Biochemist: The target is a LytR/AlgR family response regulator transcription factor from uncultured Acetatifactor sp.

Its sequence: MDYRIAVCDDEQIFIDRIRQILLDCEIRGFMDSRQLLQAVEAGERYDVIFLDIAMPGLDGIGLAREIRETDEDVVIVFVTSRTL

The starting antibody Fv, with heavy (HC) and light (LC) chains each numbered sequentially: VH: EVKLQQSGAELARPGTSVKLSCKASGYISDGSQVQWIKQRPGQGLEWIGAVFPADGKARFSQKFKGKATLTADKSSSTAYMQLSSLSSEDSAVYFCARWVYDNDDGSPILYAYWGQGTSVTVSA VL: DIVMTQSQKFMSTSIGDRVSITCKASQNIGNSLAWYQQKPGQSPKLLIYSASIRHTGVPDRFIGSESGTDFTLTISNMQSEDLADYFCQQYKHRERAFGAGTKLELK

Modelled complex:
């Protein structure tokens, strides 16, 4: 029931849209891909991570690869502005 | 204030098992792992493993696979480590520790919590 | 498995000095490195994470830096309360290995 969800998108409006879709979930928003990576490496566990592909610096594909170095189990879902 | 309170000192015979506990005395999210660290007298720190209270999954360093079992009870905010087949090599202080990463306002803060340590002594 | 090497087991220093403690990772860990301080009979205390970010309440005389797989904890203007054991730890990978530690002593 109480899924832990992270959302990483460099635009707050897309994070807010996901919060509105998933009202009954605990959602952590990250506008900086490296901050989400820091959280996962620090030992935070999420059930699902939503990643925007097109992010400056470390993009969604690169971020997913980095996350998998420490967490092989989390569900990663890639999103774009078109899918929201 | 959040504190990690560890169970009391253990005196054990070789070949037996002990179960250590680590209880949070305040709210800590179930999404943050609980780590366990070994320190023999006068020695450095050894990472044993970690358990995620949210799903009960555990990770171990290769050295401690088969030696340590890690569990968590979400309802009591308590993590446990069982050490099996005890030998003199297992005599040490054992710490629990948690990192909590808080990023509510885009300015991340890491909180680090340590238990006070539990002494385990294995003697014939 | 990643080995973290602290080549100096002991370092002698004086109050007011600048001292640097080194730690080398056996492979690339990015900036996923922590420094801990431990005094006798106490639990470790987190000083630095992400190689260079001071944990809350840590004095600004503690400076973390990195170059490739080489990591350095520098204490500027060393104080008597800084006499302790110092450990590095990598947390890039699920097995979060510590270095063997460096003990700071007075000359």
């Amino acid at each position: 029931m109480d899924y832990r969800i992270a959302v990483c998108d460099d635009e707050q409006i897309f994070i807010d849209r996901i919060r509105q879709i998933l009202l009954d979930c605990e959602i952590r928003g990250f506008m900086d891909s490296r901050q989400l990576l820091q959280a996962v490496e620090a030992g935070e566990r999420y059930d699902v991570i939503f990643l925007d592909i097109a992010m400056p610096g470390l993009d969604g594909i690169g971020l997913a690869r980095e996350i998998r170095e420490t967490d092989e189990d989390v569900v990663i879902v890639f999103v774009t502005s078109r899918t929201l | 204030e959040v504190k990690l309170q560890q169970s009391g000192a253990e005196l054990a015979r070789p070949g037996t098992s002990v179960k250590l506990s680590c209880k949070a005395s305040g709210y800590i999210s179930d999404g943050s792992q609980v780590q366990w660290i070994k320190q023999r007298p006068g020695q450095g720190l050894e990472w044993i493993g970690a358990v995620f209270p949210a799903d009960g999954k555990a990770r171990f360093s290769q050295k401690f696979k088969g030696k340590a079992t890690l569990t968590a009870d979400k309802s009591s905010s308590t993590a446990y480590m069982q050490l099996s087949s005890l030998s003199s090599e297992d005599s040490a202080v054992y710490f629990c520790a948690r990192w909590v990463y808080d990023n509510d306002d885009g300015s991340p803060i890491l909180y680090a919590y340590w238990g006070q340590g539990t002494s385990v002594t294995v003697s014939a | 498995d990643i080995v973290m090497t602290q080549s100096q087991k002991f370092m002698s220093t004086s109050i007011g000095d600048r001292v640097s403690i080194t730690c080398k990772a056996s492979q690339n860990i990015g900036n996923s490195l922590a420094w801990y301080q431990q005094k006798p009979g106490q639990s470790p205390k987190l000083l630095i994470y992400s190689a260079s970010i001071r944990h809350t309440g840590v004095p600004d005389r503690f400076i973390g830096s990195e170059s490739g797989t080489d990591f350095t904890l520098t204490i500027s203007n060393m104080q008597s309360e800084d006499l302790a054991d110092y450990f590095c730890q990598q947390y890039k990978h699920r097995e979060r290995a510590f270095g063997a530690g460096t003990k700071l002593e007075l000359k």

Structural biologist: All structures and binding effects here are computed predictions, not experimental measurements.

Biochemist: If the HC Gly31Tyr/LC Lys92Tyr variant were made, would it lose grip on the target?

Structural biologist: Yes, its predicted grip loosens sharply. HC Gly31 makes a backbone hydrogen bond with target Arg45, and LC Lys92 forms salt bridges with target Glu41 and Glu66. The variant cannot be placed reliably, so its contacts are unknown, and this trial cannot separate the two changes.

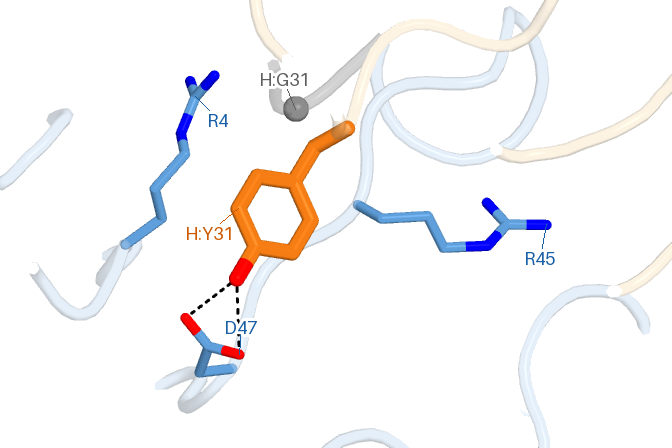
HC Gly31Tyr near target Arg4, Arg45 and Asp47, with the old side chain gray, the new one orange and target residues blue. These views use one predicted model apiece and draw its polar contacts as dashes; the description keeps to bonds found in a majority of the models.

Biochemist: Does HC Phe52Leu/LC Arg94His enhance binding?

Structural biologist: Yes, predicted binding improves, making this the running best. HC Leu52 rests against target Arg45 as phenylalanine does. LC His94 settles against target Thr70, which arginine only grazes. That closer fit may help, though either change could be responsible, and HC Asp55 loses its salt bridge to target Arg45.

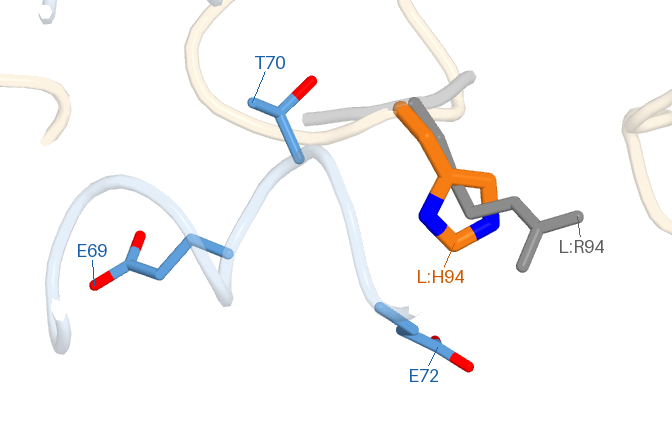
LC Arg94His beside target Glu69, Thr70 and Glu72.

Biochemist: Does HC Gly31Gln/HC Arg59Ala push affinity up or down?

Structural biologist: Far down, in the prediction. HC Gln31 keeps the backbone bond and adds contact with target Arg4, but HC Ala59 gives up arginine's salt bridge to target Asp73. HC Ser32 also loses its hydrogen bond to target Glu44. These polar losses plausibly outweigh the added contact.

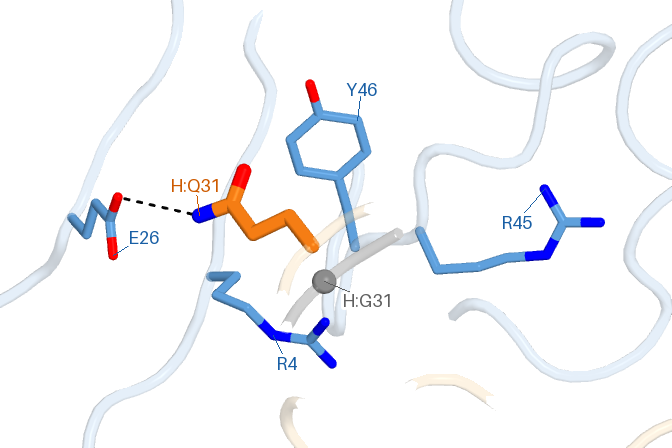
HC Gly31Gln with target Arg4, Glu26, Arg45 and Tyr46.

Biochemist: Sort LC Ser50Val/LC Arg96Tyr: stronger binder, weaker binder or no change?

Structural biologist: Weaker binder, as modelled. LC Val50 makes fuller contact with target Gln38, and LC Tyr96 preserves the hydrogen bond to target Glu41's backbone. The cost may lie elsewhere: HC Gln33 loses its backbone bond with target Gly43, and HC Arg59 its bridge to target Asp73.

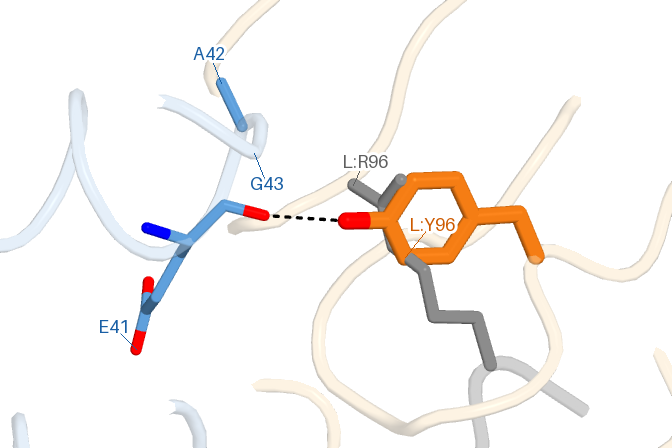
LC Arg96Tyr beside target Glu41, Ala42 and Gly43.

Biochemist: Would LC Tyr91Trp loosen the grip?

Structural biologist: No, the predicted grip tightens, and the change is carried forward. Tyrosine lies against target Glu41, whereas tryptophan covers neighbouring Ala42 as well. The larger ring probably buries more of this helix, where alanine's small side chain allows a close approach. LC Lys92 also trades its bridge to target Glu41 for contact with Glu69.

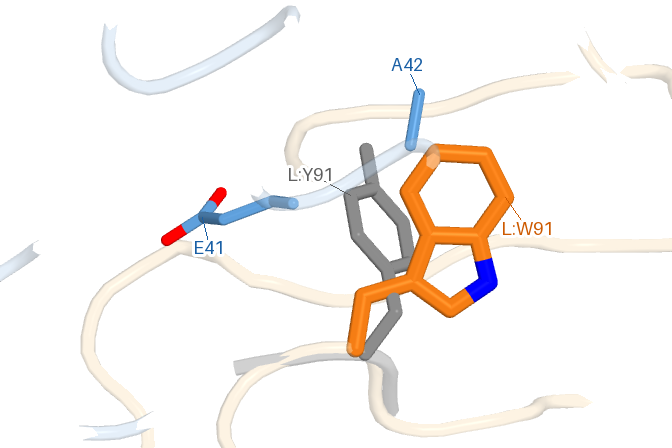
LC Tyr91Trp with target Glu41 and Ala42.

Biochemist: Does LC Trp91Val/LC Arg96His enhance binding?

Structural biologist: No, it greatly reduces predicted binding. LC Val91 hardly reaches target Glu41 and Ala42. LC His96 keeps the bond to target Glu41's backbone and adds contact with Ala42, so losing the broad ring seems the likelier cause.

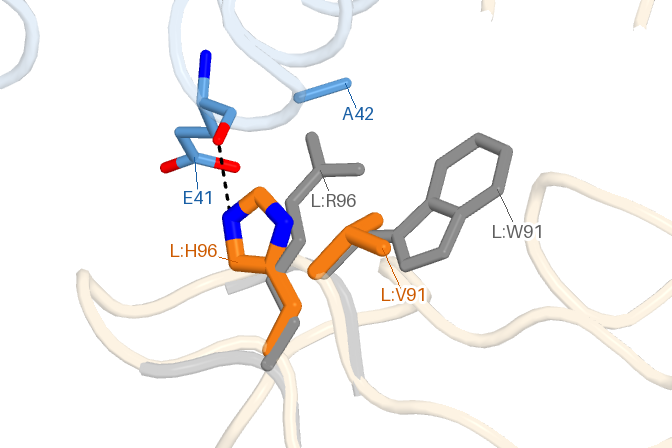
LC Trp91Val/LC Arg96His near target Glu41 and Ala42, with the old binder laid onto the new pose.

Biochemist: Which way does HC Lys57Asn/HC Asp102Glu move affinity?

Structural biologist: Steeply down, by the prediction. HC Lys57 pairs with target Asp73, while the shorter, neutral asparagine finds no stable partner. Either acid at HC 102 only brushes target Arg28. The lost charge pair may matter, as may HC Tyr101 losing its packing against target Phe30, Gln35 and Glu44.

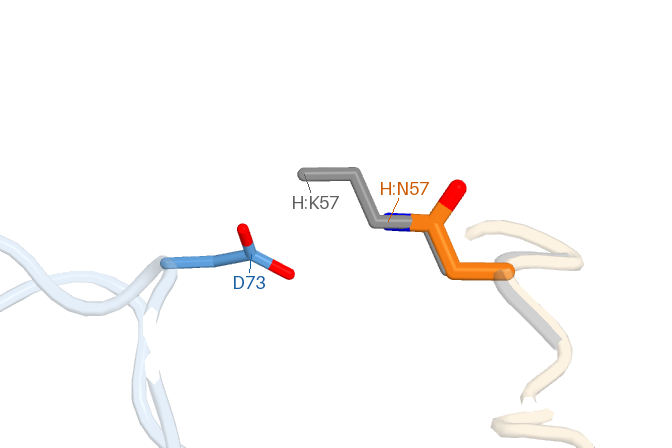
HC Lys57Asn with target Asp73.

Biochemist: Is HC Gly106Arg/LC Ile53Val/LC Trp91Phe stronger, weaker or unchanged?

Structural biologist: Predicted weaker. HC Arg106 meets target Met31 but lacks glycine's backbone bond to target Gln35. LC Val53 loses a faint contact with target Gln38, and LC Phe91 covers target Gln38 and Glu41 instead of Glu41 and Ala42. HC Asp105 also comes near target Asp16, a possible repulsion. No single cause is isolated.

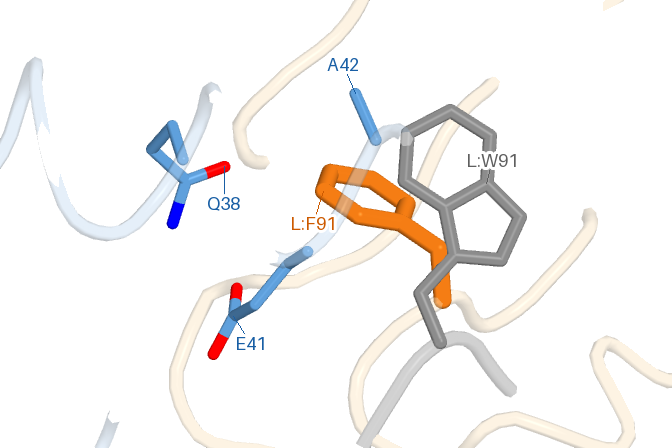
LC Trp91Phe beside target Gln38, Glu41 and Ala42.

Biochemist: Would the HC Leu52Asp/HC Leu110Ile variant lose grip?

Structural biologist: Yes, its modelled grip loosens greatly. HC Asp52 exchanges leucine's contact with target Arg45 for a salt bridge to target Arg4, and HC Ile110 sits more snugly on target Ala42. However, HC Ser32, Lys57 and Tyr101 lose polar bonds to target Glu44, Asp73 and Gln38, respectively. The new bridge apparently cannot repay that disruption.

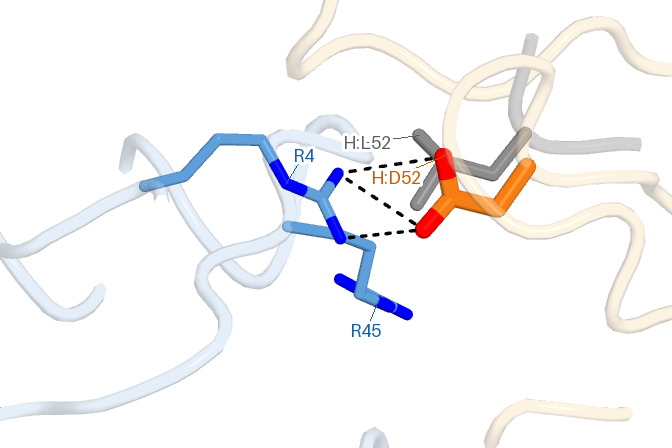
HC Leu52Asp with target Arg4 and Arg45.

Biochemist: Does HC Gly31Tyr/HC Ser32Asn enhance binding?

Structural biologist: Yes, computed binding improves, and both changes join the running best. HC Tyr31 keeps the backbone bond, lies against target Arg4, Arg45 and Asp47, and hydrogen-bonds to target Asp47 and Asp2's backbone. A ring tipped with a hydroxyl suits such long, charged side chains. HC Asn32 retains serine's bond to target Glu44 and adds packing there. Tyr31 also appears in the first trial, which casts suspicion on its partner there, LC Lys92Tyr.

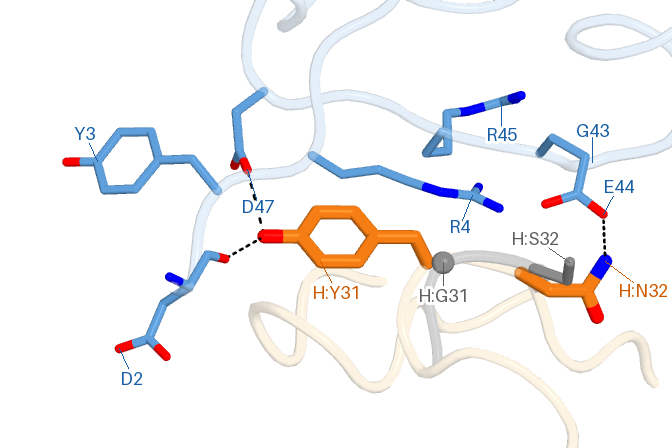
HC Gly31Tyr/HC Ser32Asn among target Asp2, Arg4, Glu44, Arg45 and Asp47.

Biochemist: Does LC His93Arg push affinity up or down?

Structural biologist: Neither direction, it seems from the prediction, so the running best keeps histidine. Histidine skims target Glu69 and Thr70, while arginine forms a salt bridge with Glu69. Perhaps the attraction only just repays the cost of shedding water.

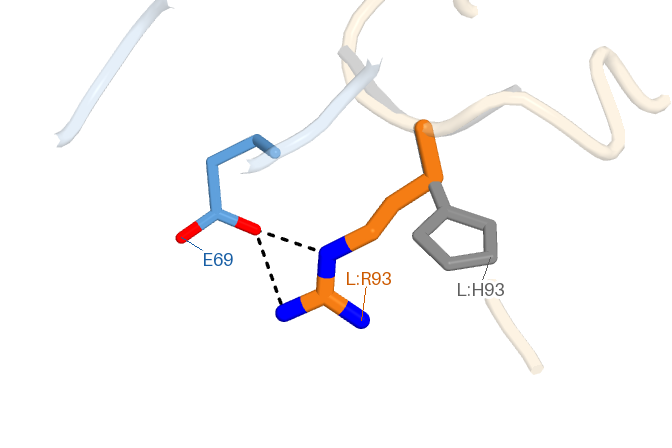
LC His93Arg beside target Glu69.

Biochemist: Sort HC Gln33Leu/HC Trp99Ile/LC His94Lys: stronger, weaker or no change?

Structural biologist: A stronger predicted binder, and the new running best. HC Leu33 loses glutamine's hydrogen bond to target Arg45 but still lies against it and keeps the backbone bond with target Gly43. HC Ile99 covers target Ala42 as tryptophan does. LC Lys94 replaces histidine's now marginal contacts by reaching target Thr70 and pairing with Glu72. That bridge is a plausible contributor, though it is not tested alone.

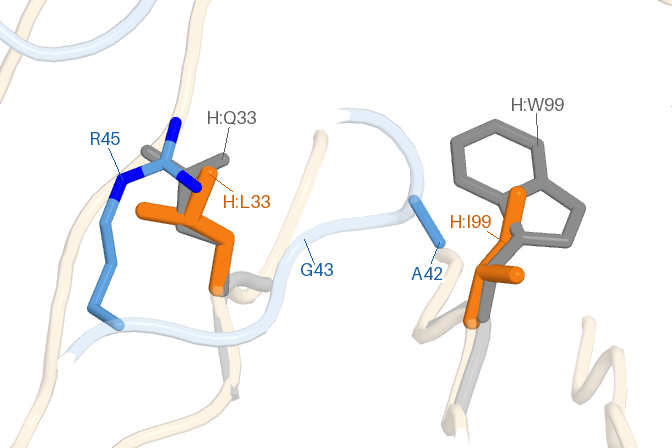
HC Gln33Leu/HC Trp99Ile with target Ala42, Gly43 and Arg45.

Biochemist: Would LC Ser50Phe/LC Ile53Val/LC Arg96Lys loosen the grip?

Structural biologist: No, the expected grip stays about the same, and the changes are not kept. LC Phe50 swaps a hydrogen bond to target Gln38 for packing, while LC Val53 falls out of touch with that residue. LC Lys96 bonds to target Glu41's backbone, where arginine also reaches Ala42. These exchanges may be minor or may cancel.

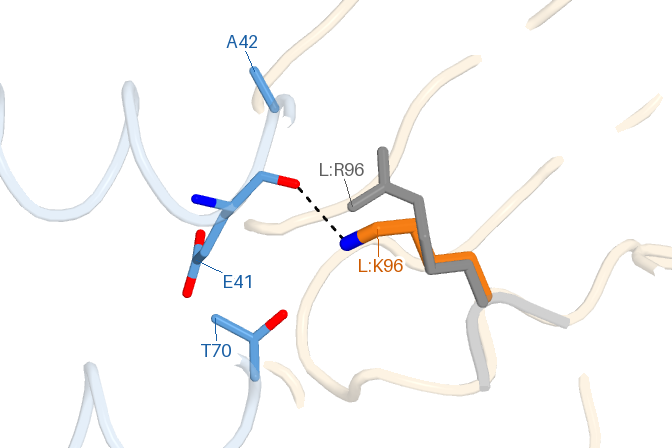
LC Arg96Lys near target Glu41, Ala42 and Thr70.

Biochemist: Does HC Asn32Ser/HC Leu33Glu/LC Trp91Tyr enhance binding?

Structural biologist: No, predicted binding falls sharply. HC Glu33 gains a salt bridge to target Arg45, but HC Ser32 loses packing against target Glu44, and LC Tyr91 no longer covers target Ala42. Undoing the favorable tryptophan change probably explains part of the drop.

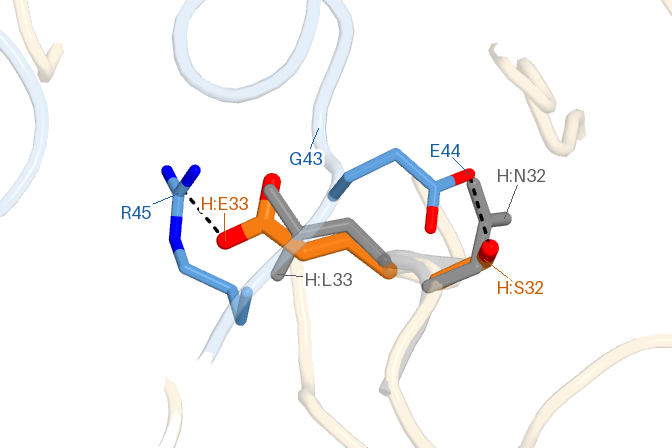
HC Asn32Ser/HC Leu33Glu with target Gly43, Glu44 and Arg45.

Biochemist: Which way does HC Ser29Asp/LC Ser32Asn/LC Ser50Ile push affinity?

Structural biologist: Far down, as computed. HC Asp29 turns a glancing contact with target Arg4 into a salt bridge, but sits near target Glu44, which loses its contacts with HC Asn32. Repulsion between the acids may be responsible. LC Asn32 keeps the hydrogen bond to target Glu41 and adds packing, while LC Ile50 touches target Gln38 without serine's hydrogen bond.

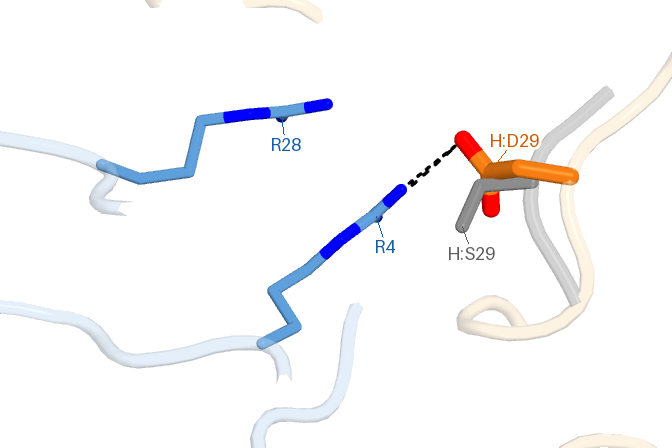
HC Ser29Asp beside target Arg4 and Arg28.

Biochemist: Is LC Lys92Tyr stronger, weaker or unchanged?

Structural biologist: Much weaker in the prediction. Lysine pairs with target Glu66 and lies along Glu69. The variant has no dependable modelled position, but a neutral ring presumably cannot replace a positive charge on this acidic helix. This change alone could account for the first trial's result.

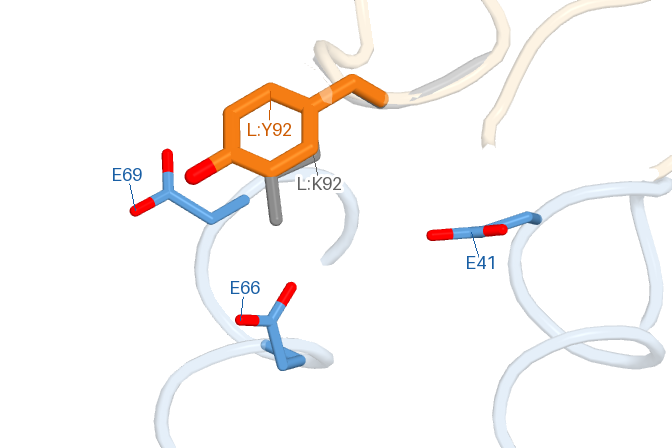
LC Lys92Tyr near target Glu41, Glu66 and Glu69, with the variant laid onto the earlier design's pose.

Biochemist: Which design is best overall?

Structural biologist: The one carrying HC Gly31Tyr/Ser32Asn/Gln33Leu/Phe52Leu/Trp99Ile and LC Tyr91Trp/Arg94Lys. It is predicted to bind far better than the start, with a confidently modelled interface.

Its sequence: VH: EVKLQQSGAELARPGTSVKLSCKASGYISDYNLVQWIKQRPGQGLEWIGAVLPADGKARFSQKFKGKATLTADKSSSTAYMQLSSLSSEDSAVYFCARIVYDNDDGSPILYAYWGQGTSVTVSA VL: DIVMTQSQKFMSTSIGDRVSITCKASQNIGNSLAWYQQKPGQSPKLLIYSASIRHTGVPDRFIGSESGTDFTLTISNMQSEDLADYFCQQWKHKERAFGAGTKLELK

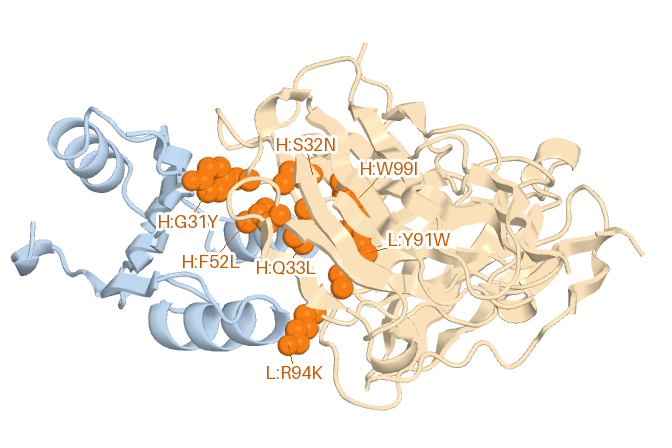
The final complex, with the target pale blue, the binder pale orange and side chains that differ from the start as orange spheres.

Biochemist: What does this target want from a binder?

Structural biologist: The predictions most clearly favor tryptophan at LC 91, over target Glu41 and Ala42, and lysine at LC 92, beside target Glu66. Both are supported by single changes.

Combined changes favor HC Tyr31 and Asn32 against the charged patch around target Glu44, Arg45 and Asp47, aliphatic side chains at HC 33, 52 and 99 along target Ala42 to Arg45, and LC Lys94 near target Glu72. The best design also keeps the backbone bonds from HC 31 and 33, and HC Tyr101 against the helix bearing target Gln35 and Gln38.

The predictions argue against shrinking LC Trp91 or putting tyrosine at LC 92 and, less certainly, against removing the positive charges at HC 57 and 59. They also caution against adding acids just to meet the target's arginines: at HC 29, 33 and 52, each forms a salt bridge, yet each belongs to a variant predicted to bind far worse.